Nanobody variants against a ribosomal L7Ae family protein

The target is a Bacillota protein of the ribosomal L7Ae/L30e/S12e/Gadd45 family, possibly a single domain of it. The site was a largely helical face, with a hydrophobic middle and charged edges.

Target sequence: MNDSLLPSIGLARKAGKLILGFDAVSTACKNGTAALVLLSEDLSPKSRKEIVRIAQQYEIRWFDAPFQMGDIDRLLHKRAGILAVSDEGFVRMFLKHLPAHEKEDQTI

Starting nanobody, numbered sequentially along its chain: QVQLVESGGGSVQAGGSLRLSCAASGVTSSIRFMGWFRQAPGKQREFVAAIFPKSGGTYYADSVKGRFTITRDNAKNTMYLQMDSLKPEDTAVYYCNAFPKSSSGLYEDYWGQGTQVTVSS

Here is the predicted structure of the unmutated complex.
């Protein structure tokens, strides 16, 4: 596992560029402020299906990522399985820290 | 307890250079990243640069890319920010940040007290 992904998520939060949770990320996809969506491994199939449909509809790039909701809770003191970043610099950072197989084309 | 001490701030004219240092002491756990943030009067604190000790990866805000360079001396737990081609827009208080992971697995967030950088035209 890339040990830099979770710290990168923490950095995005401190920089004010991280969006957490289904409702906030859905809104960010619809209004164009989401630049990248990441989904936890333990996200429910129903939640995953719904957020992927929204990301696809609004042409927002998304990936499954190697973290659990519990990792986010330990990192940010908030349990979340759906994250987005609103900044292209953080998109580049996150993409460098994702394992290669997680980068297969999951965009629209 | 981790303590972060910044140094190297000051006043320079536009086009000049400064080098900031951040010395970390009391480190008993793995630092997962170190970085610089800055805050200008009336503005929100913004990300400047970060270094990830394990991978050696460095990252920069678009506004400083190509002008600022972050480095780290692993042996001394000291981080540096070389700031070249400074602009008046770089005027701010610069804060060092470190993000160690505790033995319980929780991430701990430490900030320095800040050092003033003033760039006059």
């Amino acid at each position: 596992m890339n040990d830099s992904l979770l710290p990168s998520i923490g950095l995005a939060r401190k920089a004010g560029k991280l969006i957490l949770g289904f409702d906030a990320v859905s809104t960010a996809c619809k209004n164009g402020t989401a630049a990248l969506v990441l989904l936890s491994e333990d996200l429910s199939p129903k939640s995953r299906k719904e957020i992927v449909r929204i990301a696809q509809q609004y042409e927002i790039r998304w990936f499954d990522a190697p973290f659990q909701m519990g990792d986010i809770d330990r990192l940010l003191h908030k349990r979340a399985g759906i994250l987005a970043v609103s900044d292209e610099g953080f998109v580049r950072m996150f993409l460098k820290h994702l394992p290669a197989h997680e980068k297969e084309d999951q965009t629209i | 307890q981790v303590q972060l001490v910044e140094s190297g701030g000051g006043s320079v004219q536009a086009g000049g250079s400064l080098r900031l240092s951040c010395a970390a002491s009391g480190v008993t756990s793995s630092i997962r990243f170190m970085g610089w943030f800055r805050q200008a009067p009336g503005k929100q604190r913004e990300f400047v640069a970060a270094i990830f000790p394990k991978s050696g990866g460095t990252y920069y805000a678009d506004s400083v890319k190509g002008r600022f360079t972050i480095t780290r001396d692993n042996a001394k737990n000291t981080m540096y920010l070389q700031m070249d081609s400074l602009k008046p827009e770089d005027t701010a208080v610069y804060y060092c940040n470190a993000f160690p992971k505790s033995s319980s697995g929780l991430y701990e967030d430490y900030w320095g007290q800040g050092t003033q950088v003033t760039v006059s035209s």

All structures and outcomes here came from computational prediction, and none was measured. Each variant was compared with the parent sequence, meaning the best design up to that point.

The first swap was K54->R in CDR2, where the lysine formed a salt bridge with target D3. It left the nanobody predicted to bind about like the parent sequence, and was not kept. Arginine made the same bridge, as its positive charge would suggest.

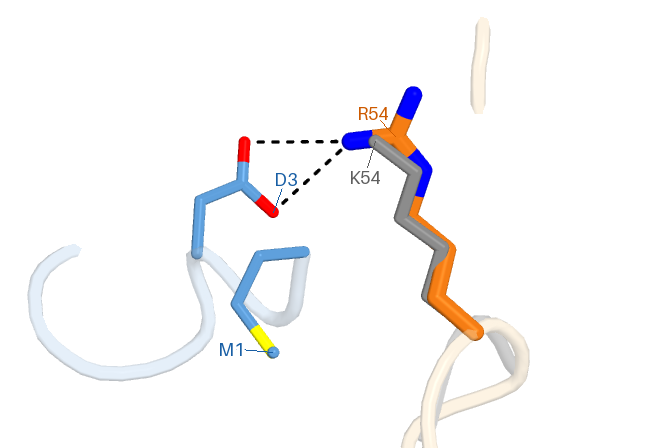
K54->R near target M1 and D3, with the old side chain gray, the new one orange and target residues blue. Only one of the repeated predictions is pictured each time, with dashes for its possible hydrogen bonds; the discussion ignores those that don't recur across predictions.

Y107->L replaced a CDR3 tyrosine lying against target L75. The predicted outcome was a large loss of binding. No reliable complex emerged, suggesting that a smaller hydrophobic side chain could not stand in for the tyrosine.

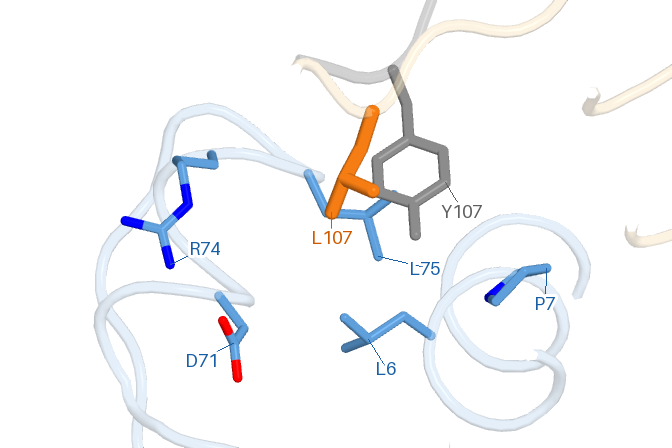
Y107->L near target L6, P7, R74 and L75.

Y59->D changed a CDR2 tyrosine that rested on target M93, K96 and H97 and hydrogen-bonded to H97. Predicted affinity was badly compromised. The nanobody found no convincing placement, probably because a short, charged side chain could not cover the same surface.

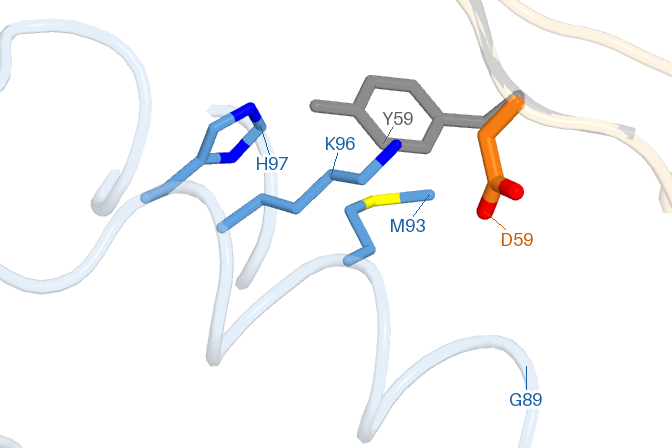
Y59->D laid onto the parent's pose, near target M93, K96 and H97.

In P53->T + K54->D, the CDR2 proline had no consistent target contact, while the lysine paired with target D3. The modelled interface was better, and this became the parent sequence. Neither new residue held a contact, but binder F33 moved from target K14 to P7, and binder F52 from P7 to S4. The lysine's bridge was evidently dispensable, though the contacts did not explain the gain.

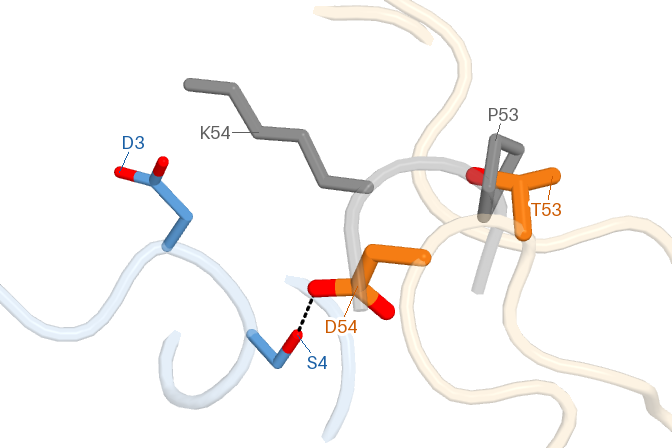
P53->T + K54->D near target D3 and S4.

N97->S + G105->L altered CDR3, where the asparagine hydrogen-bonded to target K14 and the glycine grazed target R74. The swaps gave a far weaker predicted binder, with no dependable pose. Serine may have been too short to reach K14, or leucine too bulky for the loop.

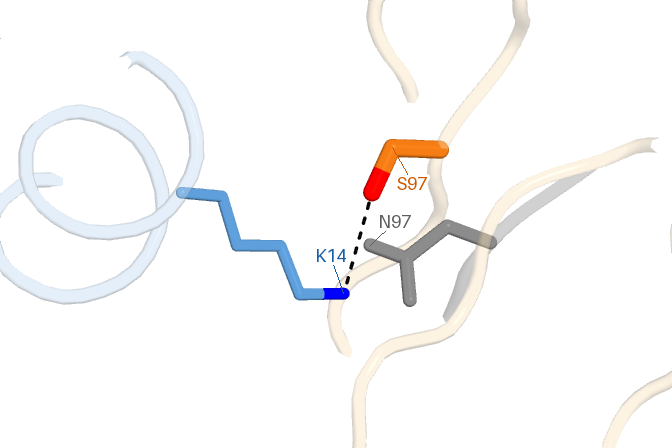
N97->S beside target K14.

K101->R + Y107->F combined a CDR3 lysine lacking regular contacts with the tyrosine on target L75. The computed result was a steep drop in binding, and placement became uncertain. Phenylalanine kept the ring, so the tyrosine's hydroxyl may have mattered, but the arginine could also have been responsible.

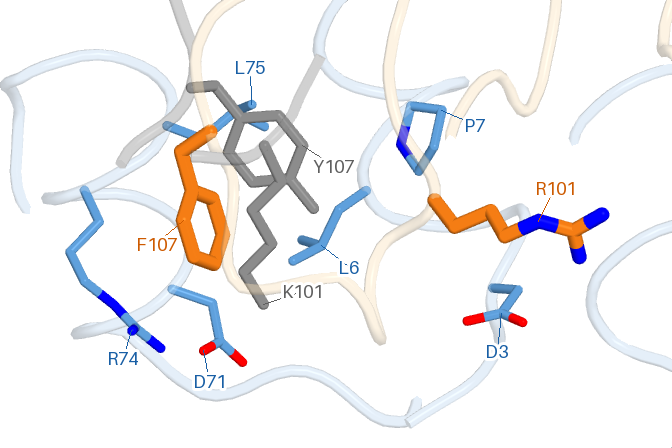
K101->R + Y107->F near target D3, D71, R74 and L75.

F33->K + Y107->L replaced the CDR1 ring on target P7 and L11, along with the tyrosine on L75. Expected affinity fell sharply, and no credible complex formed. Lysine seemed ill suited to that hydrophobic patch, but Y107->L had already been as damaging alone.

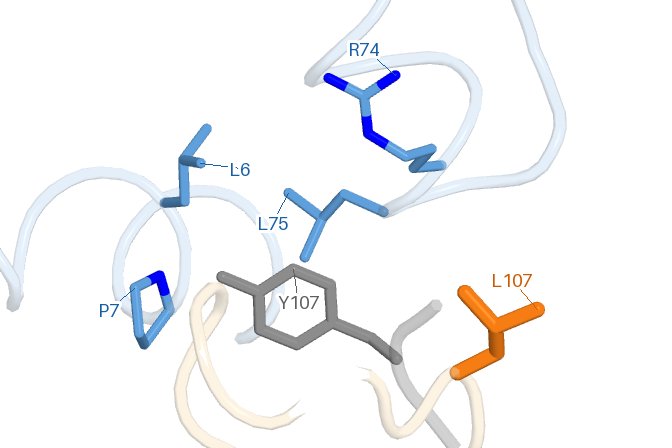
Y107->L laid onto the parent's pose, near target L6, P7, R74 and L75.

A50->E changed a CDR2 alanine that just brushed target L11. The predicted interface was far worse, and the pose could not be trusted. Glutamate probably pushed bulk and charge into a tight, nonpolar space.

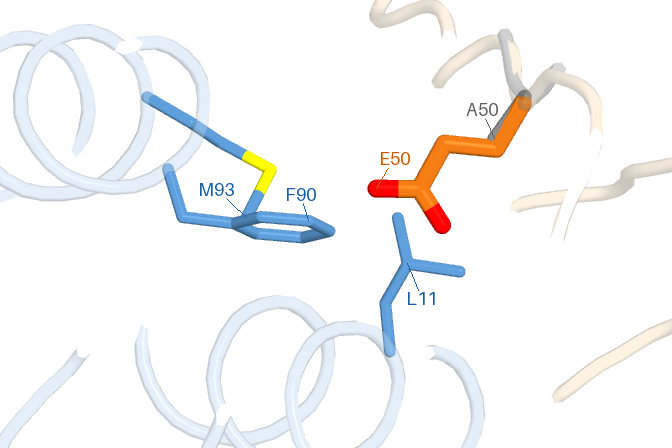
A50->E laid onto the parent's pose, near target L11, F90 and M93.

F52->L + D109->G involved the CDR2 ring against target S4, S8, M93 and H97, and the CDR3 aspartate paired with target K14. With these swaps the nanobody was expected to bind much more weakly. It had no well-defined position, and either the missing ring or the missing charge could have been the cause.

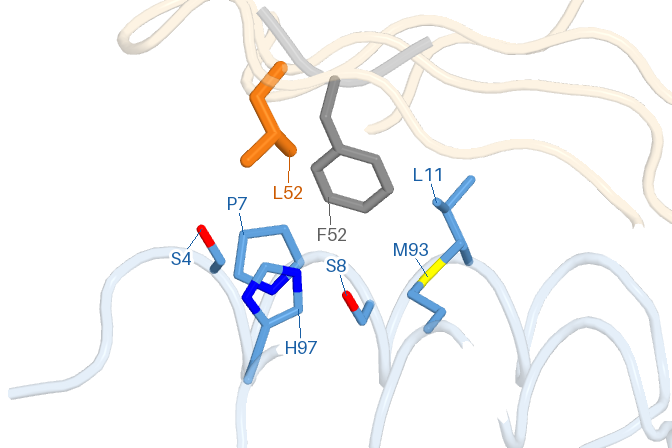
F52->L near target S4, S8, M93 and H97.

In R32->Y + Y59->D, the CDR1 arginine had touched target P7 and bridged to D3, while the tyrosine lay on M93 and H97. The outcome was a predicted loss of binding. Binder Y32 packed against D3, S4 and P7 and hydrogen-bonded to the D3 backbone. Binder D59 met G89 and F90 but sat close to target D87. Repulsion between those acids plausibly contributed, as did lost packing on H97 and R74.

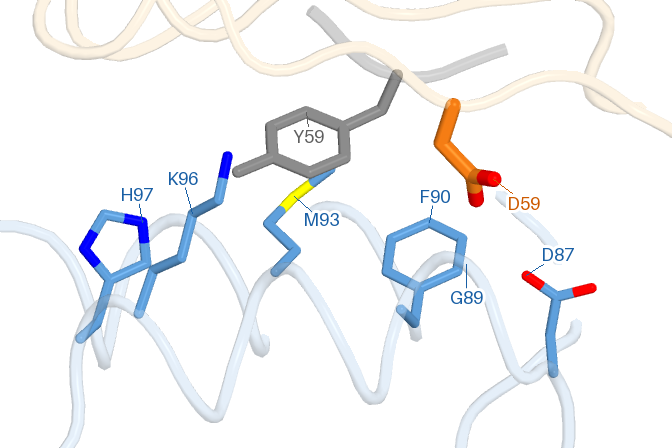
Y59->D near target D87, G89, F90, M93 and H97.

L106->I + Y107->K changed CDR3 neighbours resting on target R74 and L75, respectively. Modelled affinity was severely reduced, with no trustworthy pose. The earlier tyrosine swaps made the lysine the likelier cause, as it offered L75 a charge in place of a ring.

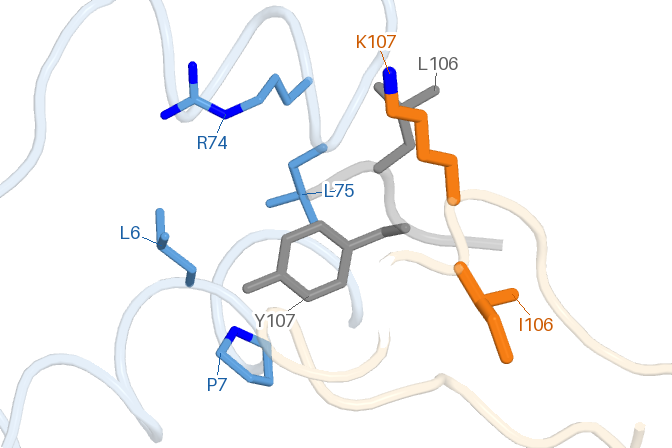
L106->I + Y107->K near target L6, P7, R74 and L75.

S55->Y + F99->P took a CDR2 serine with no lasting contact and a CDR3 ring against target K14 and L75. The computed interface was worse than the parent's. The new tyrosine packed against target H97 and hydrogen-bonded to it, but the proline made no stable contact, and binder Y59 and L106 lost H97 and R74, respectively. These losses probably outweighed the added contact.

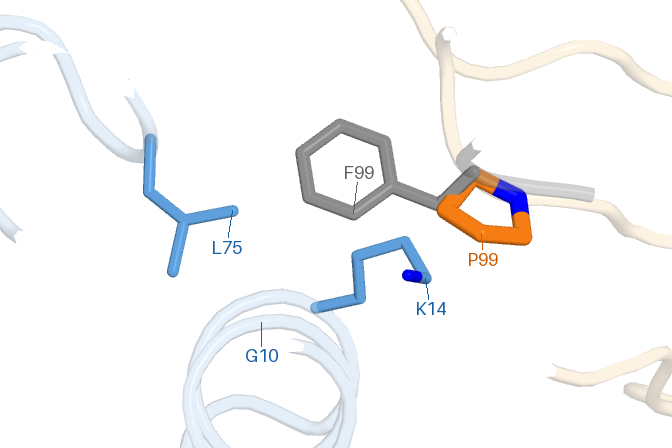
F99->P near target G10, K14 and L75.

Y59->H + G105->R changed the tyrosine on target M93 and H97 and the glycine skimming R74. This gave a much weaker predicted binder that did not dock convincingly. Histidine may have covered too little surface, or the arginine may have been repelled by R74.

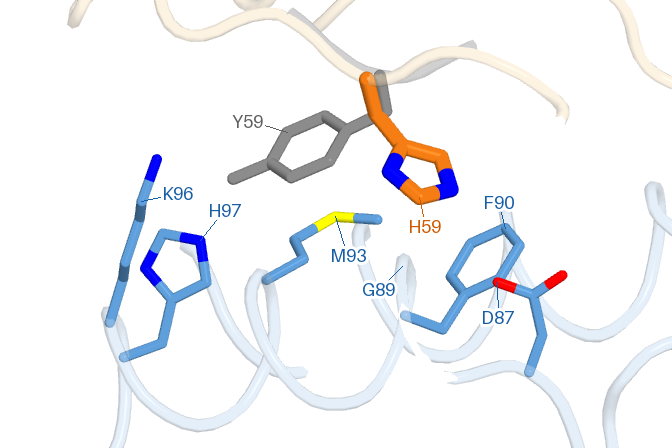
Y59->H near target D87, F90, M93 and H97.

G57->D + L106->I replaced a CDR2 glycine without consistent contacts and the leucine on target R74. The predicted outcome was a large gain in binding, and the variant became the parent sequence. The pose shifted, with binder D57 forming a salt bridge to target K96 and I106 leaving R74. Binder R32 gained a hydrogen bond to S4, and K101 reached D3. The new charge pair was an appealing explanation, although neither swap was tested alone.

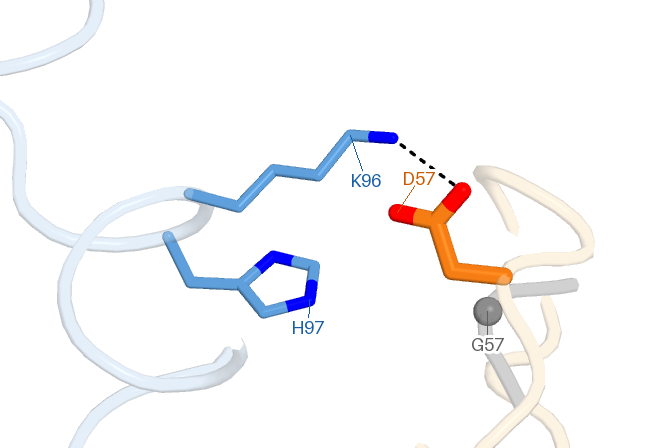
G57->D near target K96 and H97.

P100->A changed a CDR3 proline in glancing contact with target P7. Predicted affinity improved, and the swap was carried forward. Alanine held no contact itself, but the pose shifted again. Binder F33 gained target G10 and K14, and A50 settled against L11, while R32 lost its bonds to D3 and S4. Freeing the backbone from proline's ring may have let the nanobody seat more closely.

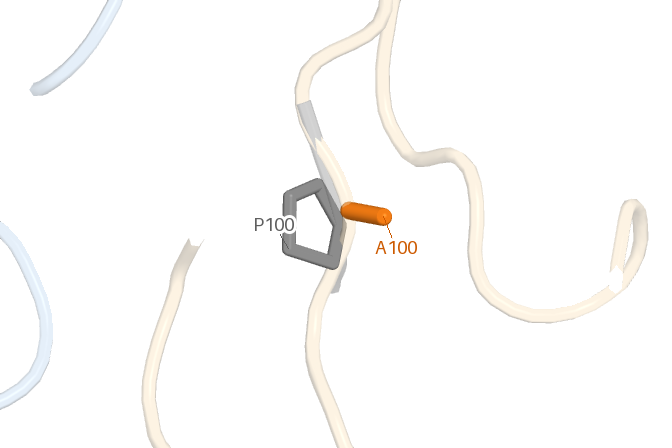
P100->A, with the previous binder laid onto the new pose and no target residue close enough to draw.

F52->K + Y59->F altered two CDR2 rings. The phenylalanine now lay on target P7, S8, L11 and M93, and the tyrosine on D87, F90 and M93, with a hydrogen bond to D87. The modelled interface was far worse. Binder K52 hydrogen-bonded to S8 and H97 and kept M93, but gave up P7 and L11. Binder F59 packed on L11, F90 and M93 but had no hydroxyl for D87. The new bonds apparently could not repay the lost packing and lost D87 bond.

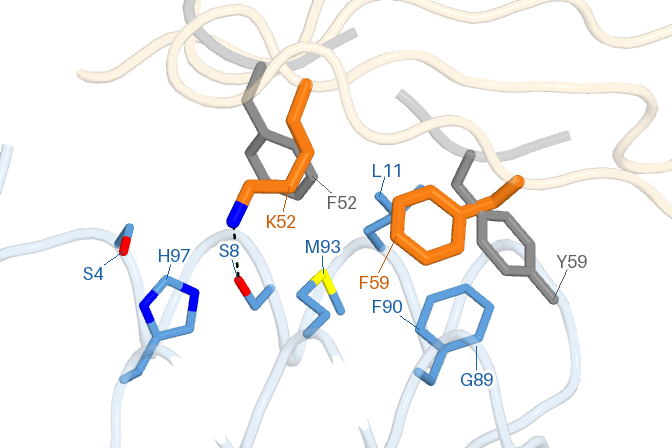
F52->K + Y59->F near target S8, L11, F90, M93 and H97.

The best design carried P53->T + K54->D + G57->D + P100->A + L106->I. It was predicted to bind far better than the start, with a confidently modelled interface.

Final sequence: QVQLVESGGGSVQAGGSLRLSCAASGVTSSIRFMGWFRQAPGKQREFVAAIFTDSGDTYYADSVKGRFTITRDNAKNTMYLQMDSLKPEDTAVYYCNAFAKSSSGIYEDYWGQGTQVTVSS

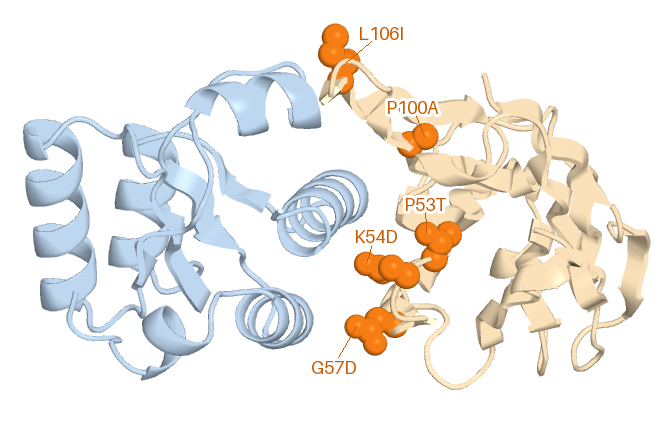
The final complex, with the target pale blue, the binder pale orange and side chains differing from the start as orange spheres.

For this target, the predictions favored aromatic cover of the hydrophobic middle: binder F33, F47 and F52 around target L11, and F99 and Y107 on L75. Tyrosine was preferred at 107, and also at 59, where it could both cover F90 and M93 and bond to D87. Position 50 suited a small nonpolar residue, and 100 suited alanine over proline. At the edges, the favored design matched opposite charges, with binder D57 on target K96, D109 on K14 and K101 on D3, while needing no positive charge at 54.

The predictions argued against acids at binder 50 or 59 and against replacing Y107. Losing the rings at 33, 52 or 99, shortening N97 or D109, and enlarging G105 also looked unfavorable, though those swaps were only tried in combination.